The target is a ChsH2 rubredoxin-like zinc ribbon domain-containing protein from Nitrososphaerota, possibly a single domain of it: MSIFEVELKKGKFVIPECLTCKDVVWPPSDYCSLCFGKVNWRKSDGIGKILEYSKKGNIFFCLAEFEKKIRIMGTLQVYSNQPEIGKKVKLDTCKVDGRNYNFTMTLV

The starting design is a 69-residue minibinder: QEVKRSEEYQELLTQLFELLRKNGVVAGLTIEDNKYTIEFYAKDPDSEEAAKKMKEIVKKLNELLKEEQ

Here is the predicted structure of the unmutated complex.
């Protein structure tokens, strides 16, 4: 389980940023693929934008972009505010159910 | 202008999302310029059949997106 997943289960959205390049390293890694330098795992606000969504019955699925580079797929909690491409979401948590990773997001 | 998605598109996208969730791997699915791209981390060979199916679904989604342009 990666540092990203471990910290997300604790409610912390942390992302790897290269100490030299200052770019987000994604997929998550302890080393930058460009310069092979070490990364800093920094906290992010967990605010992203919807790239695409789908609905099956009462469940919404969402692909969202965070930090201009990170793409996360999860479920979207929908109340009265309906999803649209480009709307902001907040990454809430990751729940592990066996081998399933269930990222949950809400509309901001 | 929002583009309406066909029922087939919605079903395929949902299948893709369910496969991504079930495999416990954060795959690099992205959509940019009306085209899906999927990338798998080389460290999960045990998901080979699921990865093949996901690539097939991505291909079909991209075909549907081209038809709607």

The site lies mainly on target strands, where nonpolar Leu51, Phe61, Leu63 and Met73 sit among charged Glu52, Lys56 and Arg71. The binder meets them with its first helix and first strand, while its loops reach the target's Pro27 and Arg99. All structures and outcomes here are computed, not measured. Each step modifies the baseline, the best design so far.

## Step 1

Does Leu13Gln with Phe17Glu make the binder stick better? No, predicted binding worsens. In the first helix, Leu13 rests against the target's Glu52 and Ser54, while Phe17 covers the target's Phe61, Leu63 and Met73. The variant cannot be placed reliably, perhaps because polar side chains suit this largely oily surface poorly.

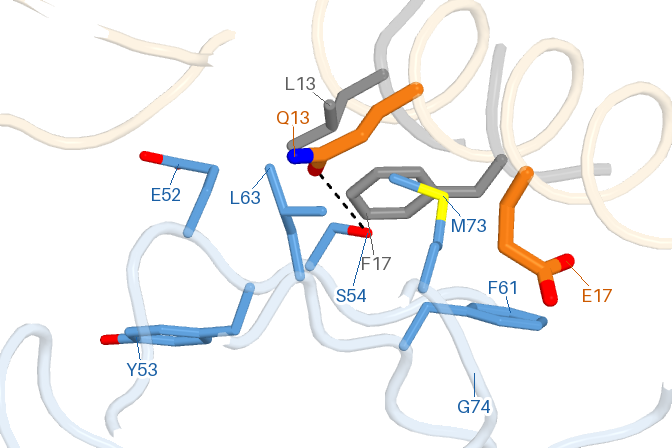
Leu13Gln and Phe17Glu, with old side chains gray and new ones orange, beside target Glu52, Phe61 and Met73 in blue. Only one of the repeated predictions is pictured each time, with dashes for its possible hydrogen bonds; the text follows the consensus of the predictions, so the two can differ.

## Step 2

After Gly24Phe and Thr30Ser, how well does the binder bind? About as well as before, by prediction, so the baseline stays. Loop position 24 trades a backbone hydrogen bond with target Arg99 for a glancing contact with target Tyr101. Ser30 settles against target Arg71, and binder Val26 gains the target's Phe4 and Trp26, possibly compensating.

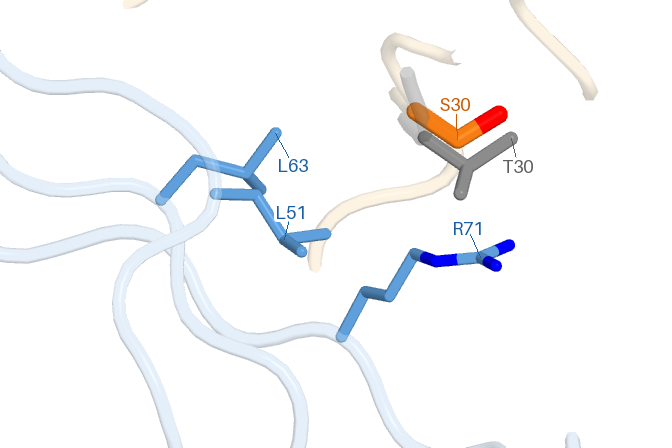
Thr30Ser beside target Leu51, Leu63 and Arg71.

## Step 3

Is binding enhanced by Phe17Glu with Gly24Arg? No, it is predicted to diminish. No dependable pose emerges. Burying a carboxylate against the target's Phe61 and Met73 is probably costly, and arginine may disturb the loop where Gly24 bonds to target Arg99.

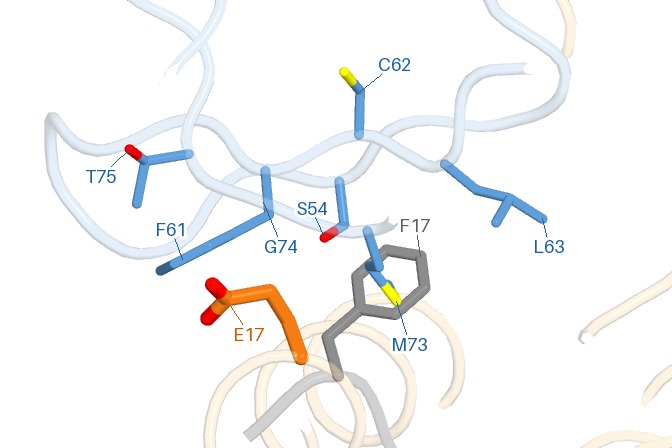
Phe17Glu beside target Phe61, Leu63 and Met73.

## Step 4

Is the Leu13Gln and Ile31Ala variant predicted to bind more strongly? No, it appears to bind far more weakly. Its placement is uncertain, but alanine probably cannot reach target Leu51 as Ile31 does from the first strand, and glutamine makes the helix face more polar.

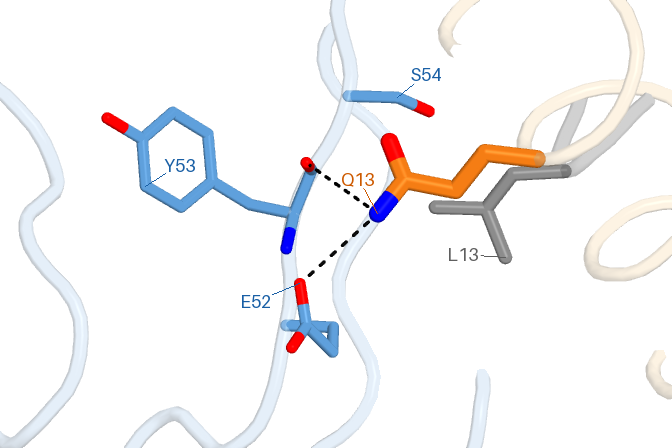
Leu13Gln beside target Glu52, Tyr53 and Ser54.

## Step 5

Do Gly24Asp and Thr30Tyr damage binding? They do; modelled binding suffers. Thr30 only grazes the target's Leu51, Leu63 and Arg71, and tyrosine may crowd them. Aspartate may instead strain the loop that bonds to target Arg99. Without a trustworthy pose, the cause stays open.

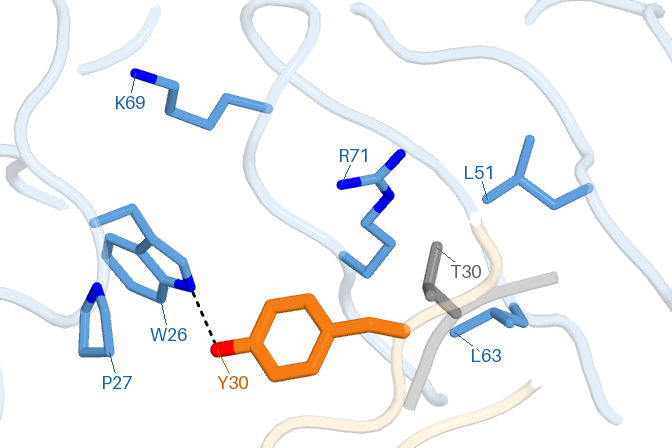
Thr30Tyr beside target Trp26, Leu51, Leu63 and Arg71.

## Step 6

Do Phe17Leu and Lys22Gln help the binder stick? No, binding is expected to worsen. Leucine stays nonpolar but may fit the target's Phe61, Leu63 and Met73 less well than the ring. Further along the helix, Lys22 only brushes the target's Arg99 and Asn100. The new contacts are unresolved, and neither replacement can be blamed alone.

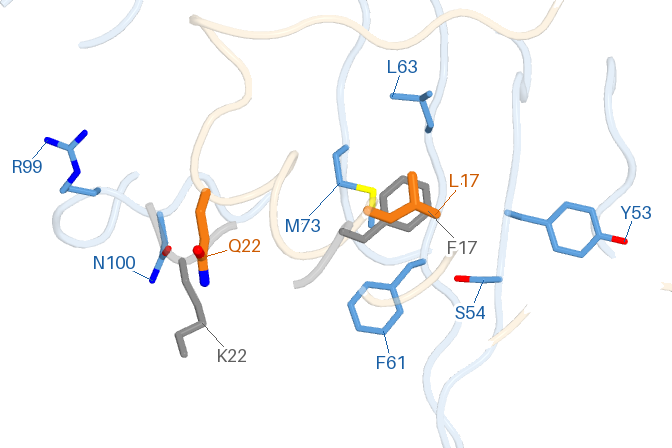
Phe17Leu and Lys22Gln with target Phe61, Met73, Arg99 and Asn100.

## Step 7

How well does the binder bind after Phe17Val and Leu29Glu? Less well than before, the prediction suggests. Phe17 in the helix and Leu29 in the first strand both lean on target Leu63. Shrinking one and charging the other plausibly breaks up this hydrophobic cluster, though no reliable structure shows it.

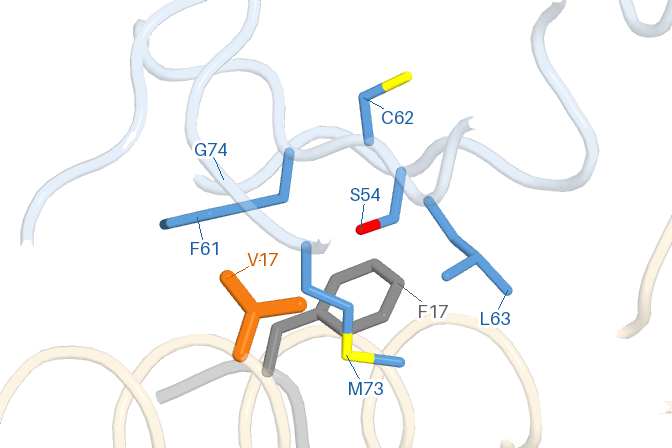
Phe17Val beside target Phe61, Leu63 and Met73.

## Step 8

Do Arg5Lys and Tyr36Gln enhance binding? No, computed binding is diminished. Arg5, in a loop, forms a salt bridge with target Glu52, which Tyr36 skims from the second strand. The variant has no clear pose. Lysine retains the charge, so its different geometry or the loss of the ring at 36 may matter.

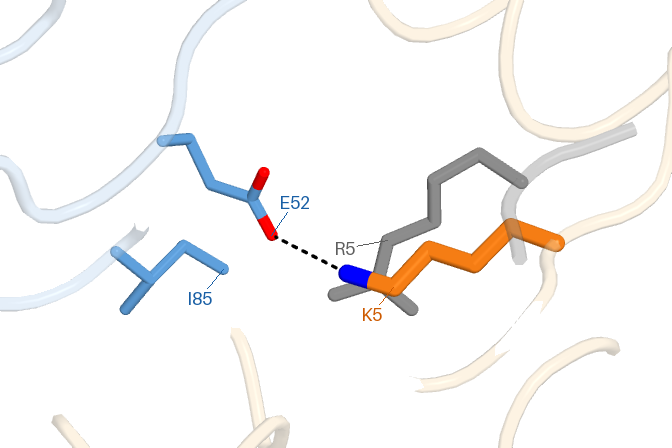
Arg5Lys beside target Glu52 and Ile85.

## Step 9

Is the Arg5His and Thr30Ile variant predicted to bind more strongly? No, it appears comparable, and the starting design remains the baseline. His5 loses the salt bridge to target Glu52, Ile30 lies against target Arg71, and binder Arg21 stops packing against target Asn102. Either the bridge is dispensable or the new contact offsets its loss.

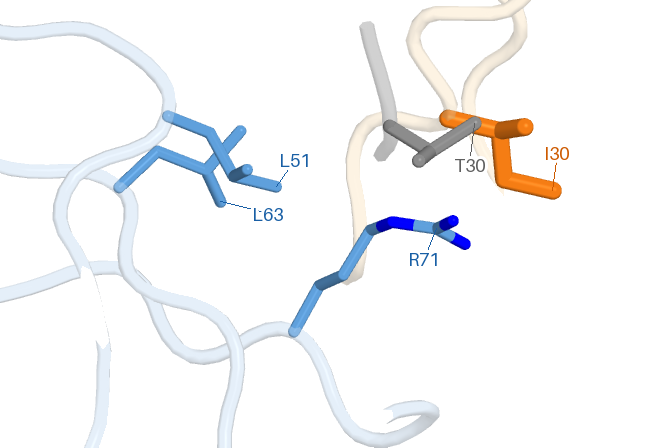
Thr30Ile beside target Leu51, Leu63 and Arg71.

## Step 10

Does Thr30Asp with Ser47Ile damage binding? It doesn't; predicted binding improves, and both replacements enter the baseline. Where threonine hardly reaches target Arg71, Asp30 packs against it and forms a salt bridge. Loop position 47 only grazes target Arg99 before and after, and binder Arg21 loses its packing with target Asn102. Charge pairing is the likeliest explanation, since the Ser30 and Ile30 variants also contact Arg71 without a gain, but its effect is not isolated.

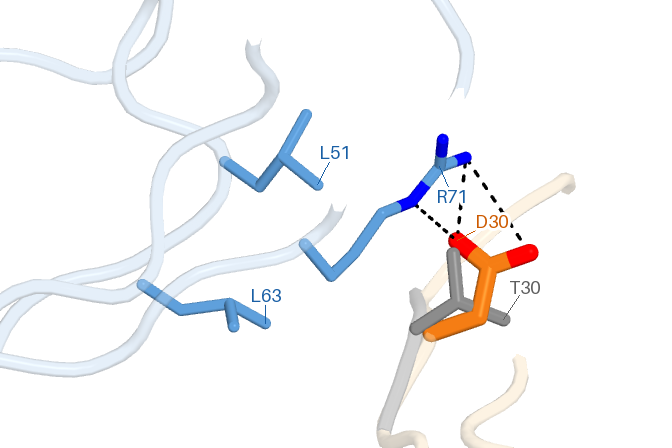
Thr30Asp beside target Leu51, Leu63 and Arg71.

## Step 11

Do Leu13Phe and Tyr36Glu make the binder stick better? No, they make modelled binding far worse. A ring may be too bulky where Leu13 meets the target's Glu52 and Ser54, and Glu36 may repel that same glutamate. Both ideas are tentative, as the variant cannot be positioned with confidence.

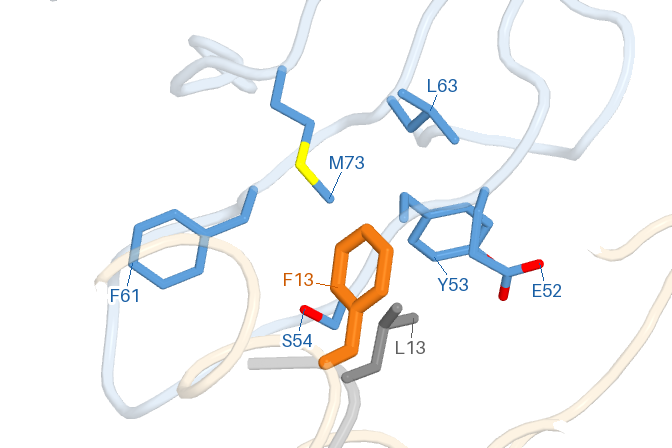
Leu13Phe beside target Glu52, Tyr53 and Ser54.

## Step 12

After Phe17Ile and Ala42Val, how well does the binder bind? Far better than before, by prediction, and both are carried forward. Ile17 keeps the target's Phe61 and Met73, gives up its Tyr53, Ser54 and Leu63, and adds its Cys62. Loop position 42 has no lasting target contact in either form.

Elsewhere, binder Gln10 gains a hydrogen bond to the backbone of target Lys55, Leu13 reaches target Tyr53, and Leu29 reaches target Met73. Binder Glu18 loses its salt bridge to target Lys56, and Arg21 leaves Met73. Isoleucine's compact, branched shape may let the helix settle differently, though Val42 could also contribute.

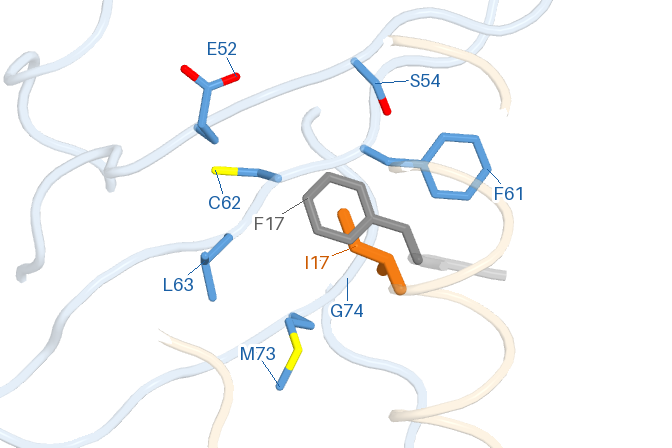
Phe17Ile beside target Phe61, Cys62, Leu63 and Met73.

## Step 13

Is binding enhanced by Ile17Phe with Val25Leu? No, it is predicted to diminish sharply. Phe17 exchanges target Cys62 for Leu63. In the loop, Leu25 keeps target Tyr101 but trades the target's Trp26 and Pro28 for Phe4. Binder Leu13, Glu18 and Leu29 lose target Tyr53, Phe61 and Met73 respectively, suggesting a poorer fit across the interface.

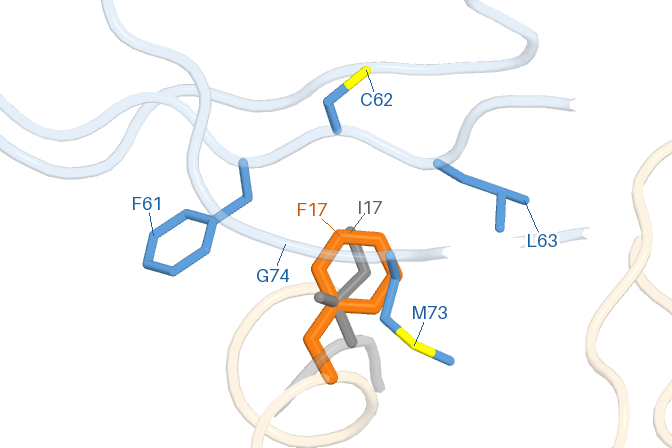
Ile17Phe beside target Phe61, Cys62, Leu63 and Met73.

## Step 14

Is the Leu13Ser and Glu18Asn variant predicted to bind more strongly? No, it appears much weaker. Leu13 spans the target's Glu52, Tyr53 and Ser54, and Glu18 rests on target Phe61. Two shorter side chains probably strip packing from the helix, although the new pose is too uncertain to confirm this.

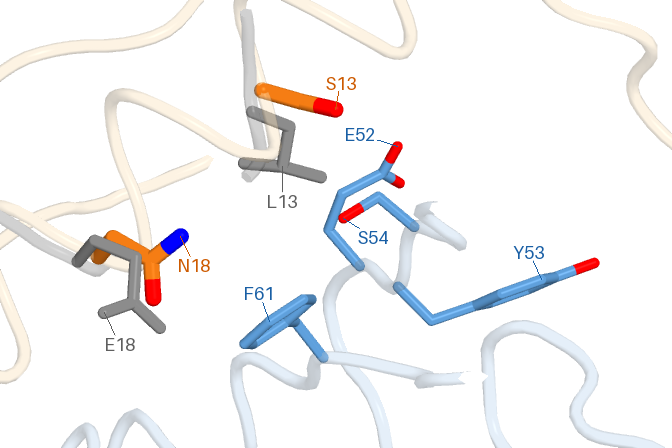
Leu13Ser and Glu18Asn with target Glu52, Tyr53, Ser54 and Phe61.

## Step 15

Do Arg21Thr and Tyr36Trp damage binding? They don't; computed binding improves, and this becomes the baseline. In the helix, Thr21 keeps a backbone hydrogen bond with target Tyr101 but loses arginine's hydrogen bond to target Asn102. Trp36 presses on the target's Glu52 and Leu63, which tyrosine only skims, so the larger ring may fill a gap. Binder Val26 gains the target's Phe4, Trp26 and Tyr101, while binder Val25 leaves Tyr101 and Leu29 leaves Leu63. The credit belongs to the pair.

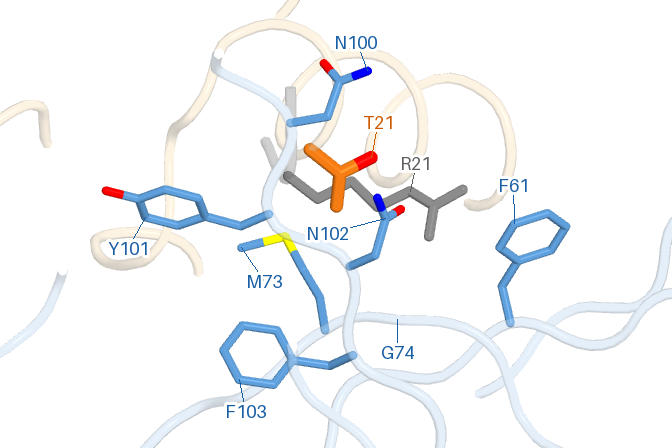
Arg21Thr beside target Met73, Tyr101 and Asn102.

## Step 16

Does Ile17Phe with Ile47Ser make the binder stick better? No, expected binding is far worse. Phe17 gains the target's Tyr53, Ser54 and Leu63 while losing Cys62, and Ser47 loses a faint contact with target Arg99. Binder Gln10 and Gly24 lose their hydrogen bonds to the target backbone, and Leu13 leaves target Tyr53. The ring may make its own contacts at its neighbours' expense, though Ser47 may share the blame.

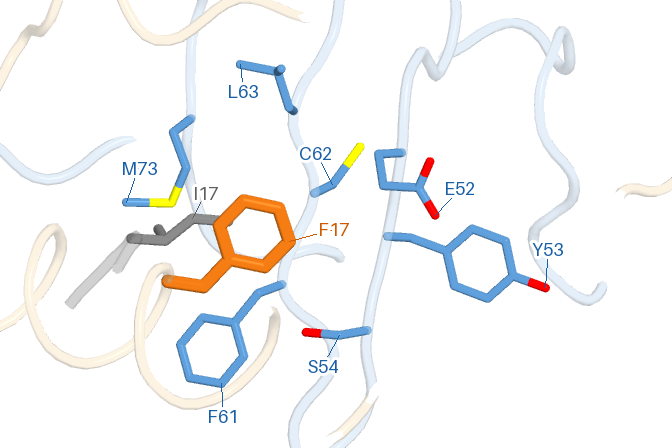
Ile17Phe beside target Tyr53, Ser54, Phe61 and Met73.

## What the target wants

The best design comes from step 15. It carries Phe17Ile, Arg21Thr, Thr30Asp, Tyr36Trp, Ala42Val and Ser47Ile, has a confidently modelled interface, and is predicted to bind far better than the start.

Its sequence is: QEVKRSEEYQELLTQLIELLTKNGVVAGLDIEDNKWTIEFYVKDPDIEEAAKKMKEIVKKLNELLKEEQ

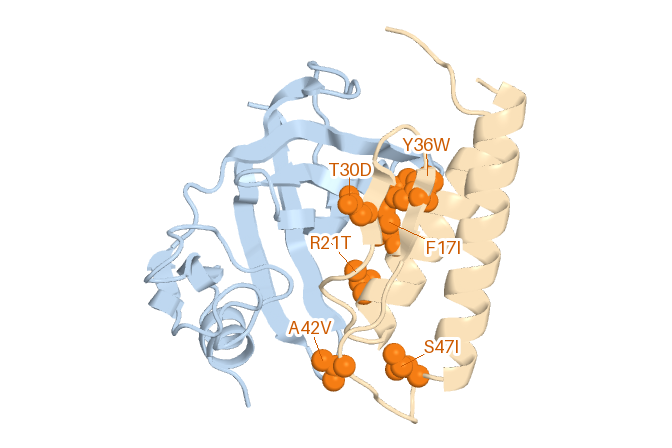
The final complex, with the target pale blue, the binder pale orange and side chains that differ from the start as orange spheres.

The predictions favor a closely fitted nonpolar core: binder Leu13 against target residues 52 to 54, Ile17 against target Phe61, Cys62 and Met73, and Leu29, Ile31 and Trp36 covering target Met73, Leu51 and Leu63. Around it, they favor an acidic residue at binder position 30 facing target Arg71, and hydrogen bonds to the target backbone from Gln10, Thr21 and Gly24. Contacts do not explain any benefit from binder Val42 or Ile47.

The predictions disfavor polar or aromatic replacements at binder position 13, glutamate at 17, 29 or 36, and alanine at 31. At 17, shape seems to matter as well as hydrophobicity, since the leucine and valine variants fare worse, as do both returns to phenylalanine. Because every replacement comes with a partner, these preferences for single positions remain inferences.